# Side-chain replacements in a minibinder against a TPM domain-containing protein

The site on this TPM domain-containing protein poses a mixed chemical problem. Its helices display aliphatic and aromatic side chains, with polar and charged groups among them and in nearby loops. A binder must cover the oily surface without stranding those groups away from water or a partner.

Target sequence: MEPQRILDLFLYATPTLITGLIAYYFFKEHTKNEDGRRRFLLKKDLQVNSMPLRLQAYERMVLFLERISPTKLLIRVTPTSSEKEQYESLLIQSIEQEFEHNLSQQIYISDKCWGIILAAKNATIQIIRKASLSEKTDTANKLREVILTEMMDRNSPSDAALSFIKSEVSDLW

Starting minibinder, 63 residues: SEEERIKEAVARTLKEAVRIMKKNGVDPIFIYLLAMYVAYTFFDLDDPAADELLDEVKEILNQ

The predicted pose of the binder on its target:
């Protein structure tokens, strides 16, 4: 297979993936709007009585985003072996387990907020996977070091998602 | 190089998608998180081109 064909497939795949994510997002928004009239009326009636549950759900999402932040995650989750692939899997598994513990909370937060949280989780996982693919990263301890070093001074996906949650919570009042 | 051509195509495509999403009213934080996902998929963590791309995305979102 020619190198030019491989490059062309990559170039076609990137726009298709981005277009697909855009279409998914707009389709999800459109589907929710058709249900919105009924949900709007029910939501107004329940708003006062459900406020403590909604605040608790947003607090759990903040905790989730903080716990998966690379700087906090890597302090909490340390390598159990020298193999970088095992450590990569442990980190991703830890993120997914934290997420699974919060699946039921999505009924108390907006679909936009939930989508933002999913995007932050996926971007965080991608940081870990990209670091693991580096040739500089040959051990679990090196993987940990690389992620911490590169993410220490950067805005993480969690930081971006937290700014959205803070804005949405302020609108609840 | 081939890697650089891929990175350039990704950056160009991402910026165009960002403009489309913004025009259609997609939340800018969601757009930025998607841009982070794409940047960290195709660029090494120590590559300053990723930071440059994300700064350009921020500029588009703030227009």
């Amino acid at each position: 297979m020619e190198p030019q064909r491989i490059l062309d497939l990559f170039l076609y795949a990137t726009p298709t993936l981005i277009t697909g994510l855009i279409a998914y997002y707009f389709f999800k928004e459109h589907t929710k709007n058709e249900d919105g009239r009924r949900r709007f009326l029910l939501k107004k009636d329940l708003q006062v009585n459900s406020m403590p549950l909604r605040l608790q759900a947003y607090e759990r999402m903040v905790l989730f985003l903080e716990r998966i932040s690379p700087t906090k995650l890597l302090i909490r989750v340390t390598p159990t072996s020298s193999e970088k692939e095992q450590y990569e899997s442990l980190l991703i598994q830890s993120i997914e387990q934290e997420f699974e513990h919060n699946l039921s909370q999505q009924i108390y937060i907006s679909d936009k907020c939930w989508g933002i949280i999913l995007a932050a989780k996926n971007a965080t996982i991608q940081i870990i996977r990209k670091a693991s693919l580096s040739e500089k990263t040959d051990t679990a301890n090196k993987l940990r070091e690389v992620i911490l070093t590169e993410m220490m001074d950067r805005n993480s996906p969690s930081d971006a998602a937290l700014s959205f949650i803070k804005s949405e919570v302020s609108d609840l009042w | 190089s081939e890697e650089e051509r891929i990175k350039e195509a990704v950056a160009r495509t991402l910026k165009e998608a960002v403009r489309i999403m913004k025009k259609n009213g997609v939340d800018p934080i969601f757009i930025y998180l998607l841009a982070m996902y794409v940047a960290y998929t195709f660029f090494d963590l120590d590559d300053p081109a990723a930071d440059e791309l994300l700064d350009e995305v921020k500029e588009i979102l703030n227009q």

All structures and outcomes here are computed, so each verdict reflects a modelled interface rather than a measurement. Each design is made from and compared with the current lead, initially the starting sequence. Replaced residues always belong to the binder.

## Design 1: Met36 to Gln

Met36, in helix 2, rests against target Ser156 and Pro157. Glutamine is disfavored by the calculation. No reliable pose emerges, but a polar amide probably suits this contact less than methionine does.

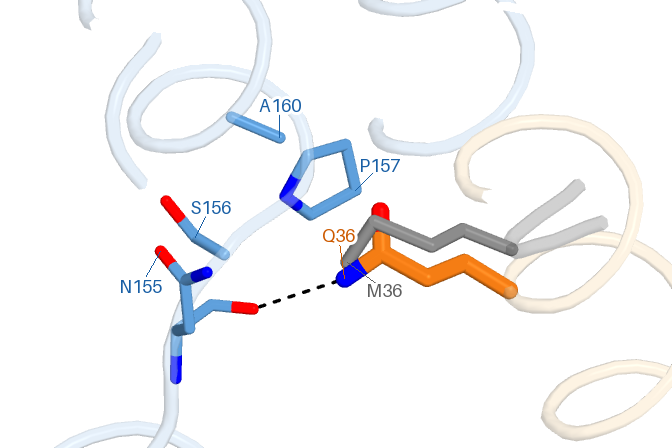
Met36 to Gln, with the old side chain gray, the new one orange, and target residues including Ser156 and Pro157 blue. In every panel, a dashed line is a polar contact in that particular model; the discussion ignores those that don't recur across predictions.

## Design 2: Asn24 to Val and Asp27 to Lys

Asn24 in helix 1 touches target Phe26, and Asp27 in the following loop touches target Phe164. Together, the replacements are predicted to destabilize the complex greatly. The binder's placement becomes uncertain, and the lost amide cannot be judged separately from the reversed charge.

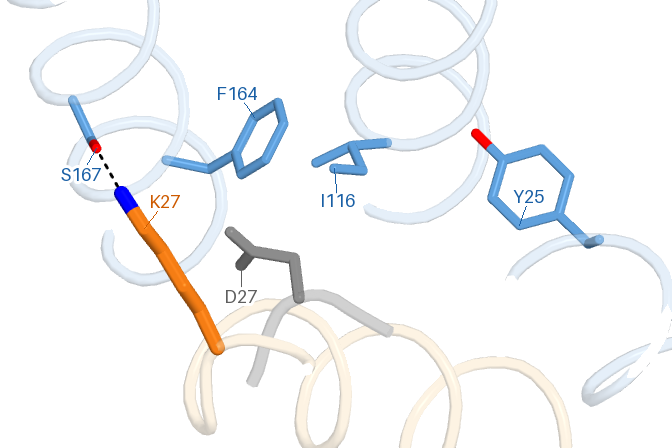
Asp27 to Lys, with target Tyr25, Ile116, Phe164 and Ser167.

## Design 3: Thr41 to Arg

Thr41, in helix 2, contacts target Gln126, and its backbone hydrogen-bonds to target Lys130. Arginine is expected to reduce affinity. The model offers no dependable geometry, though a long, positive side chain may fit poorly near that lysine.

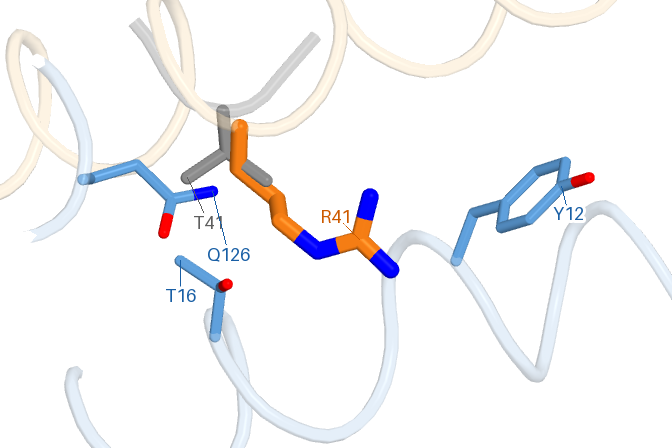
Thr41 to Arg, with target Tyr12, Thr16 and Gln126.

## Design 4: Tyr37 to Phe

Tyr37, in helix 2, lies against target Asn122, Ala123 and Gln126. The calculation strongly favors phenylalanine, and this design becomes the current lead. The ring keeps those neighbors and adds target Ile22. Removing the hydroxyl probably spares the cost of burying a polar group while preserving aromatic packing.

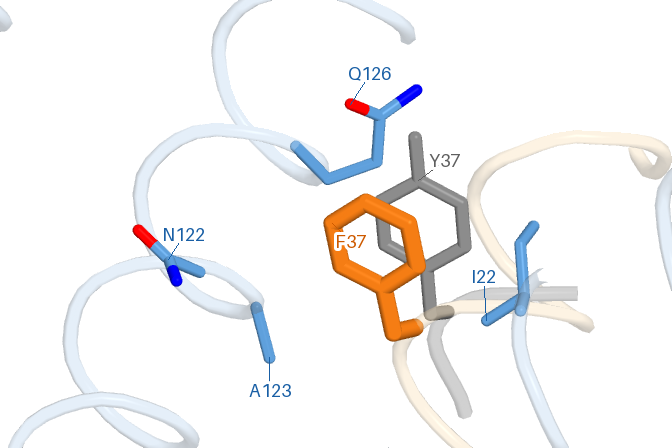
Tyr37 to Phe, with target Ile22, Asn122, Ala123 and Gln126.

## Design 5: Asp44 to Lys

Asp44, in the loop after helix 2, forms a salt bridge with target Lys130. Reversing its charge is expected to reduce affinity sharply. Lys44 only grazes Lys130, and new contacts from binder Arg5 to target Tyr12 and binder Phe42 to target Thr19 do not compensate. The likely cause is an attraction turned into a repulsion.

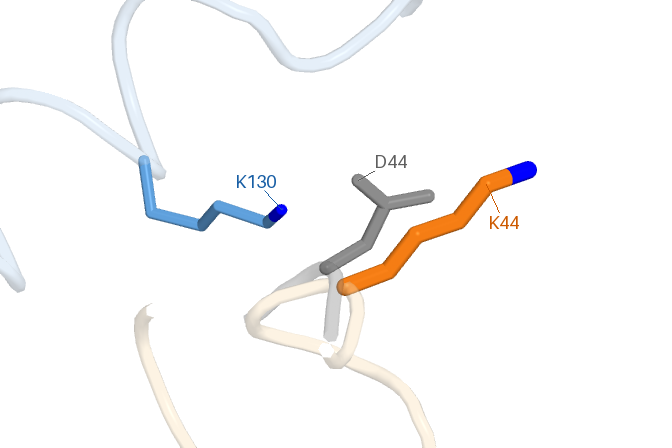
Asp44 to Lys, with target Lys130.

## Design 6: Phe43 to Tyr

Phe43, in the same loop, makes only glancing contact with target Lys130. Predicted affinity is essentially unchanged, so the current lead keeps phenylalanine. Tyrosine is equally peripheral, which suggests that its hydroxyl has little to gain or disturb.

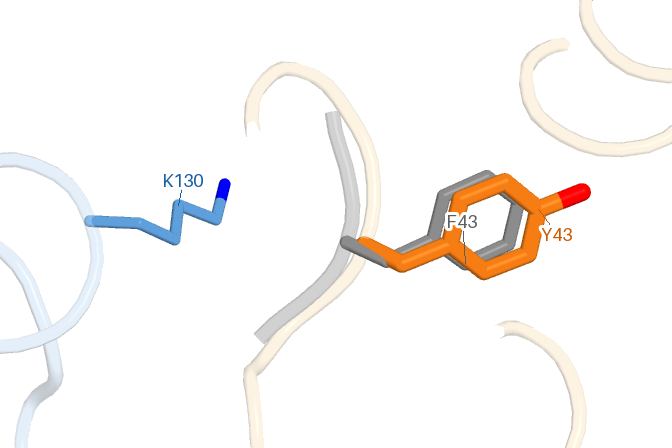
Phe43 to Tyr, with target Lys130.

## Design 7: Leu45 to Tyr

Loop residue Leu45 nestles against target Ile127, Ala131 and Glu150, while its backbone hydrogen-bonds to target Arg154. Tyrosine is strongly disfavored by the calculation. No trustworthy pose results, but the rigid ring may be too large for the space leucine fills.

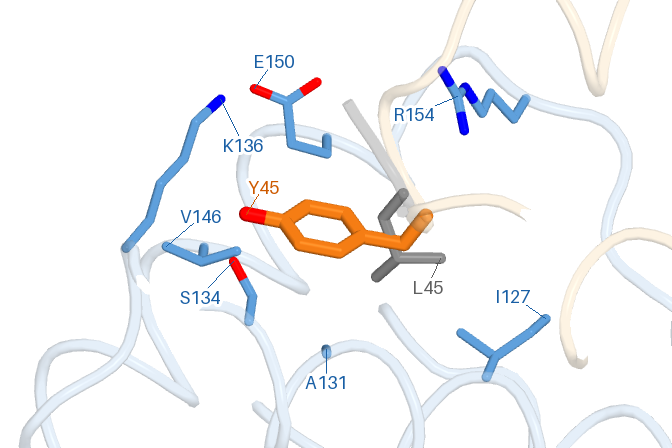
Leu45 to Tyr, with target residues including Ile127, Ala131, Glu150 and Arg154.

## Design 8: Ile29 to Leu

In the current lead, Ile29 of helix 2 meets target Ala160 and Phe164. Leucine is predicted to destabilize the complex severely, and the binding mode is unresolved. Because the two residues are isomers, the position of the branch probably matters here.

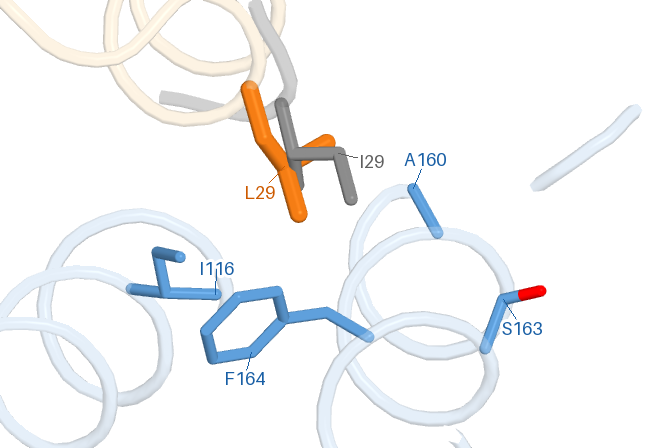
Ile29 to Leu, with target Ile116, Ala160, Ser163 and Phe164.

## Design 9: Phe30 to Tyr and Leu45 to Pro

Phe30, in helix 2, contacts target Phe26, Gly115 and Ile116, while Leu45 engages the patch around target Ile127 and Arg154. The calculation strongly disfavors the pair and yields no convincing pose. Proline could distort the loop and forfeit leucine's packing, but this design isolates neither replacement.

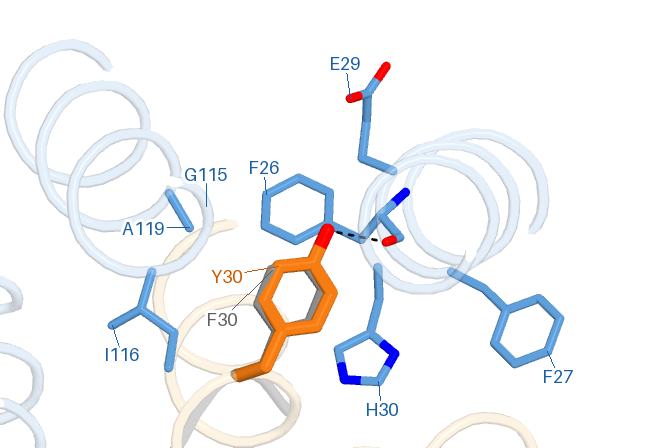
Phe30 to Tyr, with target residues including Phe26, Gly115 and Ile116.

## Design 10: Phe37 to Leu and Asp47 to Asn

Phe37 sits among target Ile22, Asn122, Ala123 and Gln126, whereas loop residue Asp47 hardly reaches target Arg154. The combination is expected to reduce affinity greatly. Loss of the well-packed ring seems the likelier cause, although the geometry is uncertain and the lost charge may contribute.

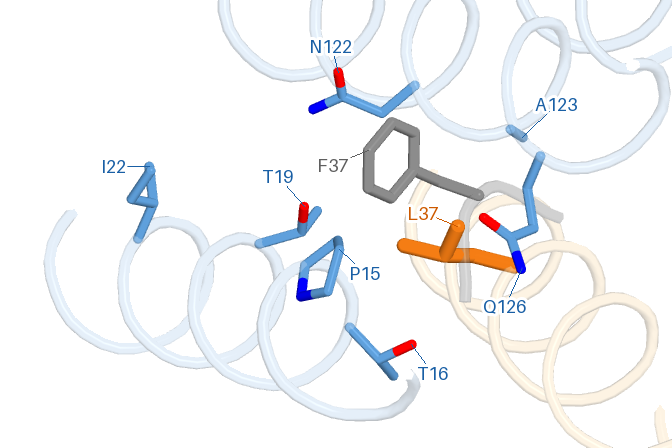
Phe37 to Leu, with target residues including Ile22, Asn122, Ala123 and Gln126.

## Design 11: Phe30 to Thr

The ring of Phe30 spans target Phe26, Gly115 and Ile116. With threonine, a large destabilization is predicted. The binder cannot be placed reliably, but a short, polar side chain is unlikely to bridge those residues.

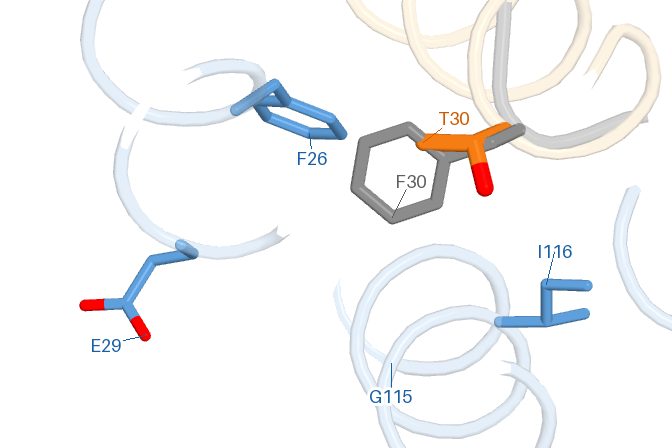
Phe30 to Thr, with target Phe26, Glu29, Gly115 and Ile116.

## Design 12: Asp46 to His

Loop residue Asp46 makes a salt bridge with target Lys136. Histidine is heavily disfavored by the calculation. That bridge gives way to a backbone hydrogen bond with target Glu150, and binder Asp44 also loses its bridge to target Lys130. Binder Ile6 gains contact with target Leu11, while binder Glu2 approaches the like-charged target Asp8. Poorer charge pairing plausibly explains the result.

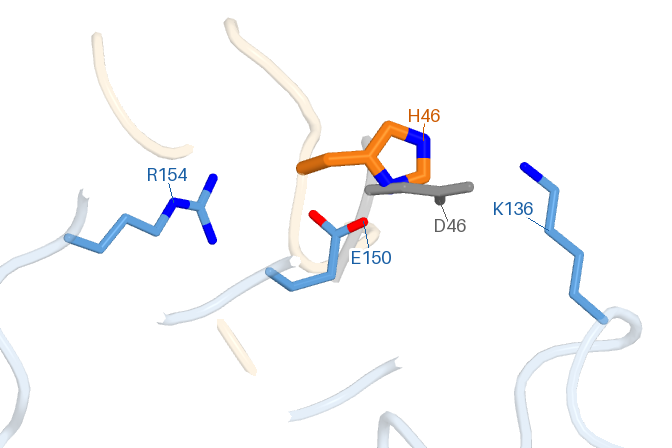
Asp46 to His, with target Lys136, Glu150 and Arg154.

## Design 13: Met36 to Val and Tyr40 to Trp

Along helix 2, Met36 touches target Ser156 and Pro157, and Tyr40 touches target Ile127. A steep drop in affinity is expected from these replacements, with no well-defined pose. Valine may be too short or tryptophan too bulky, and their effects cannot be separated.

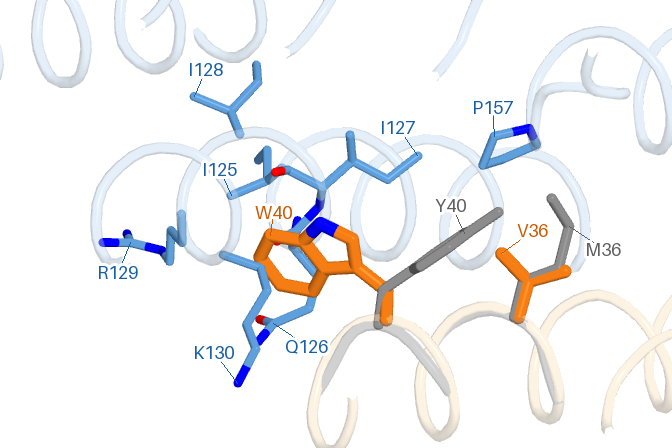
Met36 to Val and Tyr40 to Trp, laid onto the earlier design's pose, with target residues including Ile127 and Pro157.

## Design 14: Glu2 to Arg and Phe30 to Tyr

Glu2, in helix 1, only brushes target Leu11, and Phe30 lies against target Phe26, Gly115 and Ile116. This pair is predicted to stabilize the complex, and both replacements enter the current lead.

Arg2 forms a salt bridge with target Asp8 and leans on Leu11. Tyr30 hydrogen-bonds to the backbone of target Phe26 and adds contacts with target His30 and Ala119, while binder Met21 also reaches Phe26. Either new polar interaction could be responsible. Since Tyr30 is accommodated here, Pro45 becomes the stronger suspect in design 9.

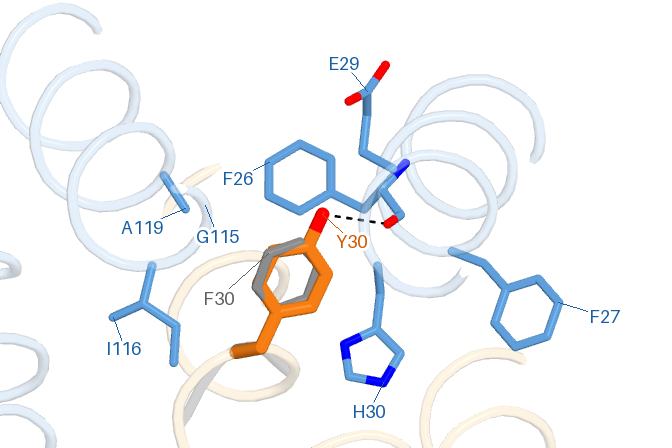
Phe30 to Tyr, with target residues including Phe26, His30, Ile116 and Ala119.

## Design 15: Thr13 to Lys

Thr13, in helix 1, now sits against target Thr16 and Thr19. Lysine is expected to reduce affinity drastically. It finds no lasting partner, and binder Ile6, Ala9 and Met21 lose their contacts with target Pro15, Tyr12 and Phe26, respectively. The long, charged side chain may unseat the helix.

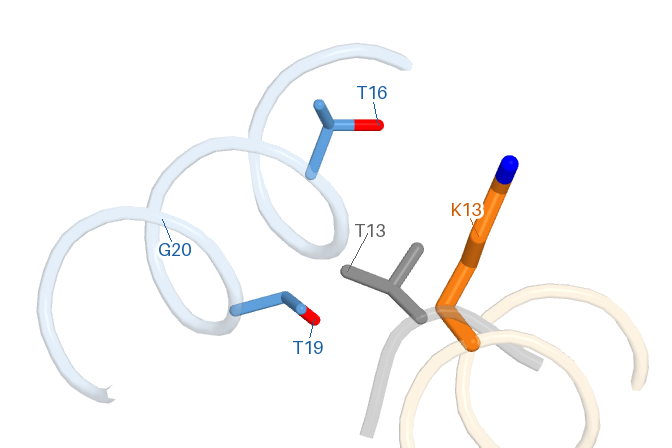
Thr13 to Lys, with target Thr16, Thr19 and Gly20.

## Design 16: Val10 to Asn

Val10, also in helix 1, contacts target Pro15. The calculation disfavors asparagine. It retains that contact and hydrogen-bonds to target Thr19 and the backbone of target Thr16, but binder Asp27 loses a salt bridge with target Lys112. The new bonds may not repay the cost of stripping water from the amide.

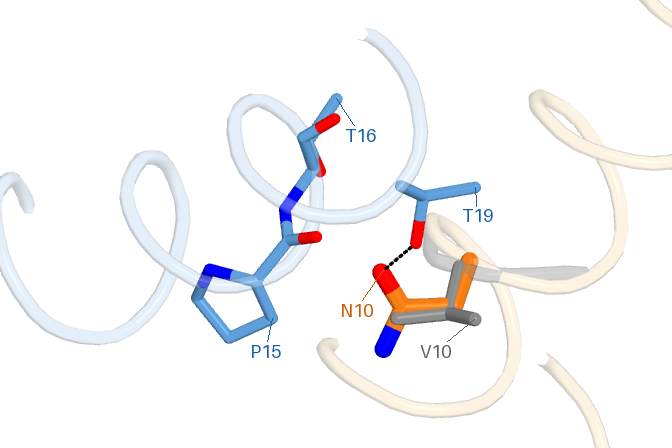
Val10 to Asn, with target Pro15, Thr16 and Thr19.

## Design 17: Ala50 to Leu

Ala50, in helix 3, has no persistent contact with the target. Leucine is expected to enhance affinity and joins the current lead. It merely skims target Arg154, while binder Tyr40 gains contact with target Gln126 and binder Thr41 loses its backbone hydrogen bond to target Lys130. These contacts do not clearly explain the gain.

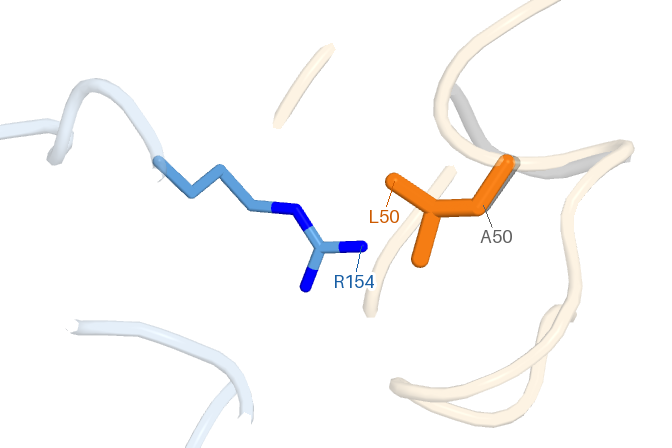
Ala50 to Leu, with target Arg154.

## The top-ranked design

The best design carries Glu2 to Arg, Phe30 to Tyr, Tyr37 to Phe and Ala50 to Leu. The calculation strongly favors it over the start and models its interface with confidence.

Final sequence: SREERIKEAVARTLKEAVRIMKKNGVDPIYIYLLAMFVAYTFFDLDDPALDELLDEVKEILNQ

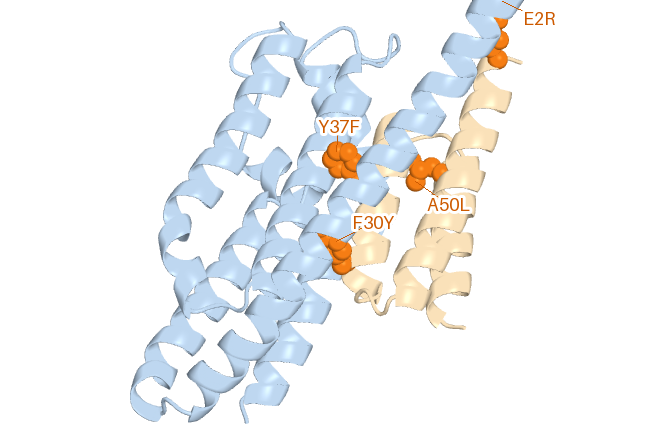
The final complex, with the target pale blue, the binder pale orange, and side chains that differ from the start as orange spheres.

## What this target wants from a binder

The predictions favor a closely fitted, largely nonpolar face on binder helix 2: isoleucine at 29, an aromatic ring at 30, methionine at 36, and phenylalanine over tyrosine at 37. Leu33, Leu34 and Tyr40 extend this face, although none is varied alone.

In the following loop, they favor Leu45 flanked by Asp44 and Asp46, which pair with target Lys130 and Lys136. Binder helix 1 fares better with compact Val10 and Thr13, and helix 3 with leucine at 50. Arg2, facing target Asp8, is supported only together with Tyr30.

The calculations argue against removing those loop acids, placing long, positive side chains at 13 or 41, introducing amides at 10 or 36, or putting tyrosine at 45. Even a change of branching, as at 29, can carry a large predicted cost.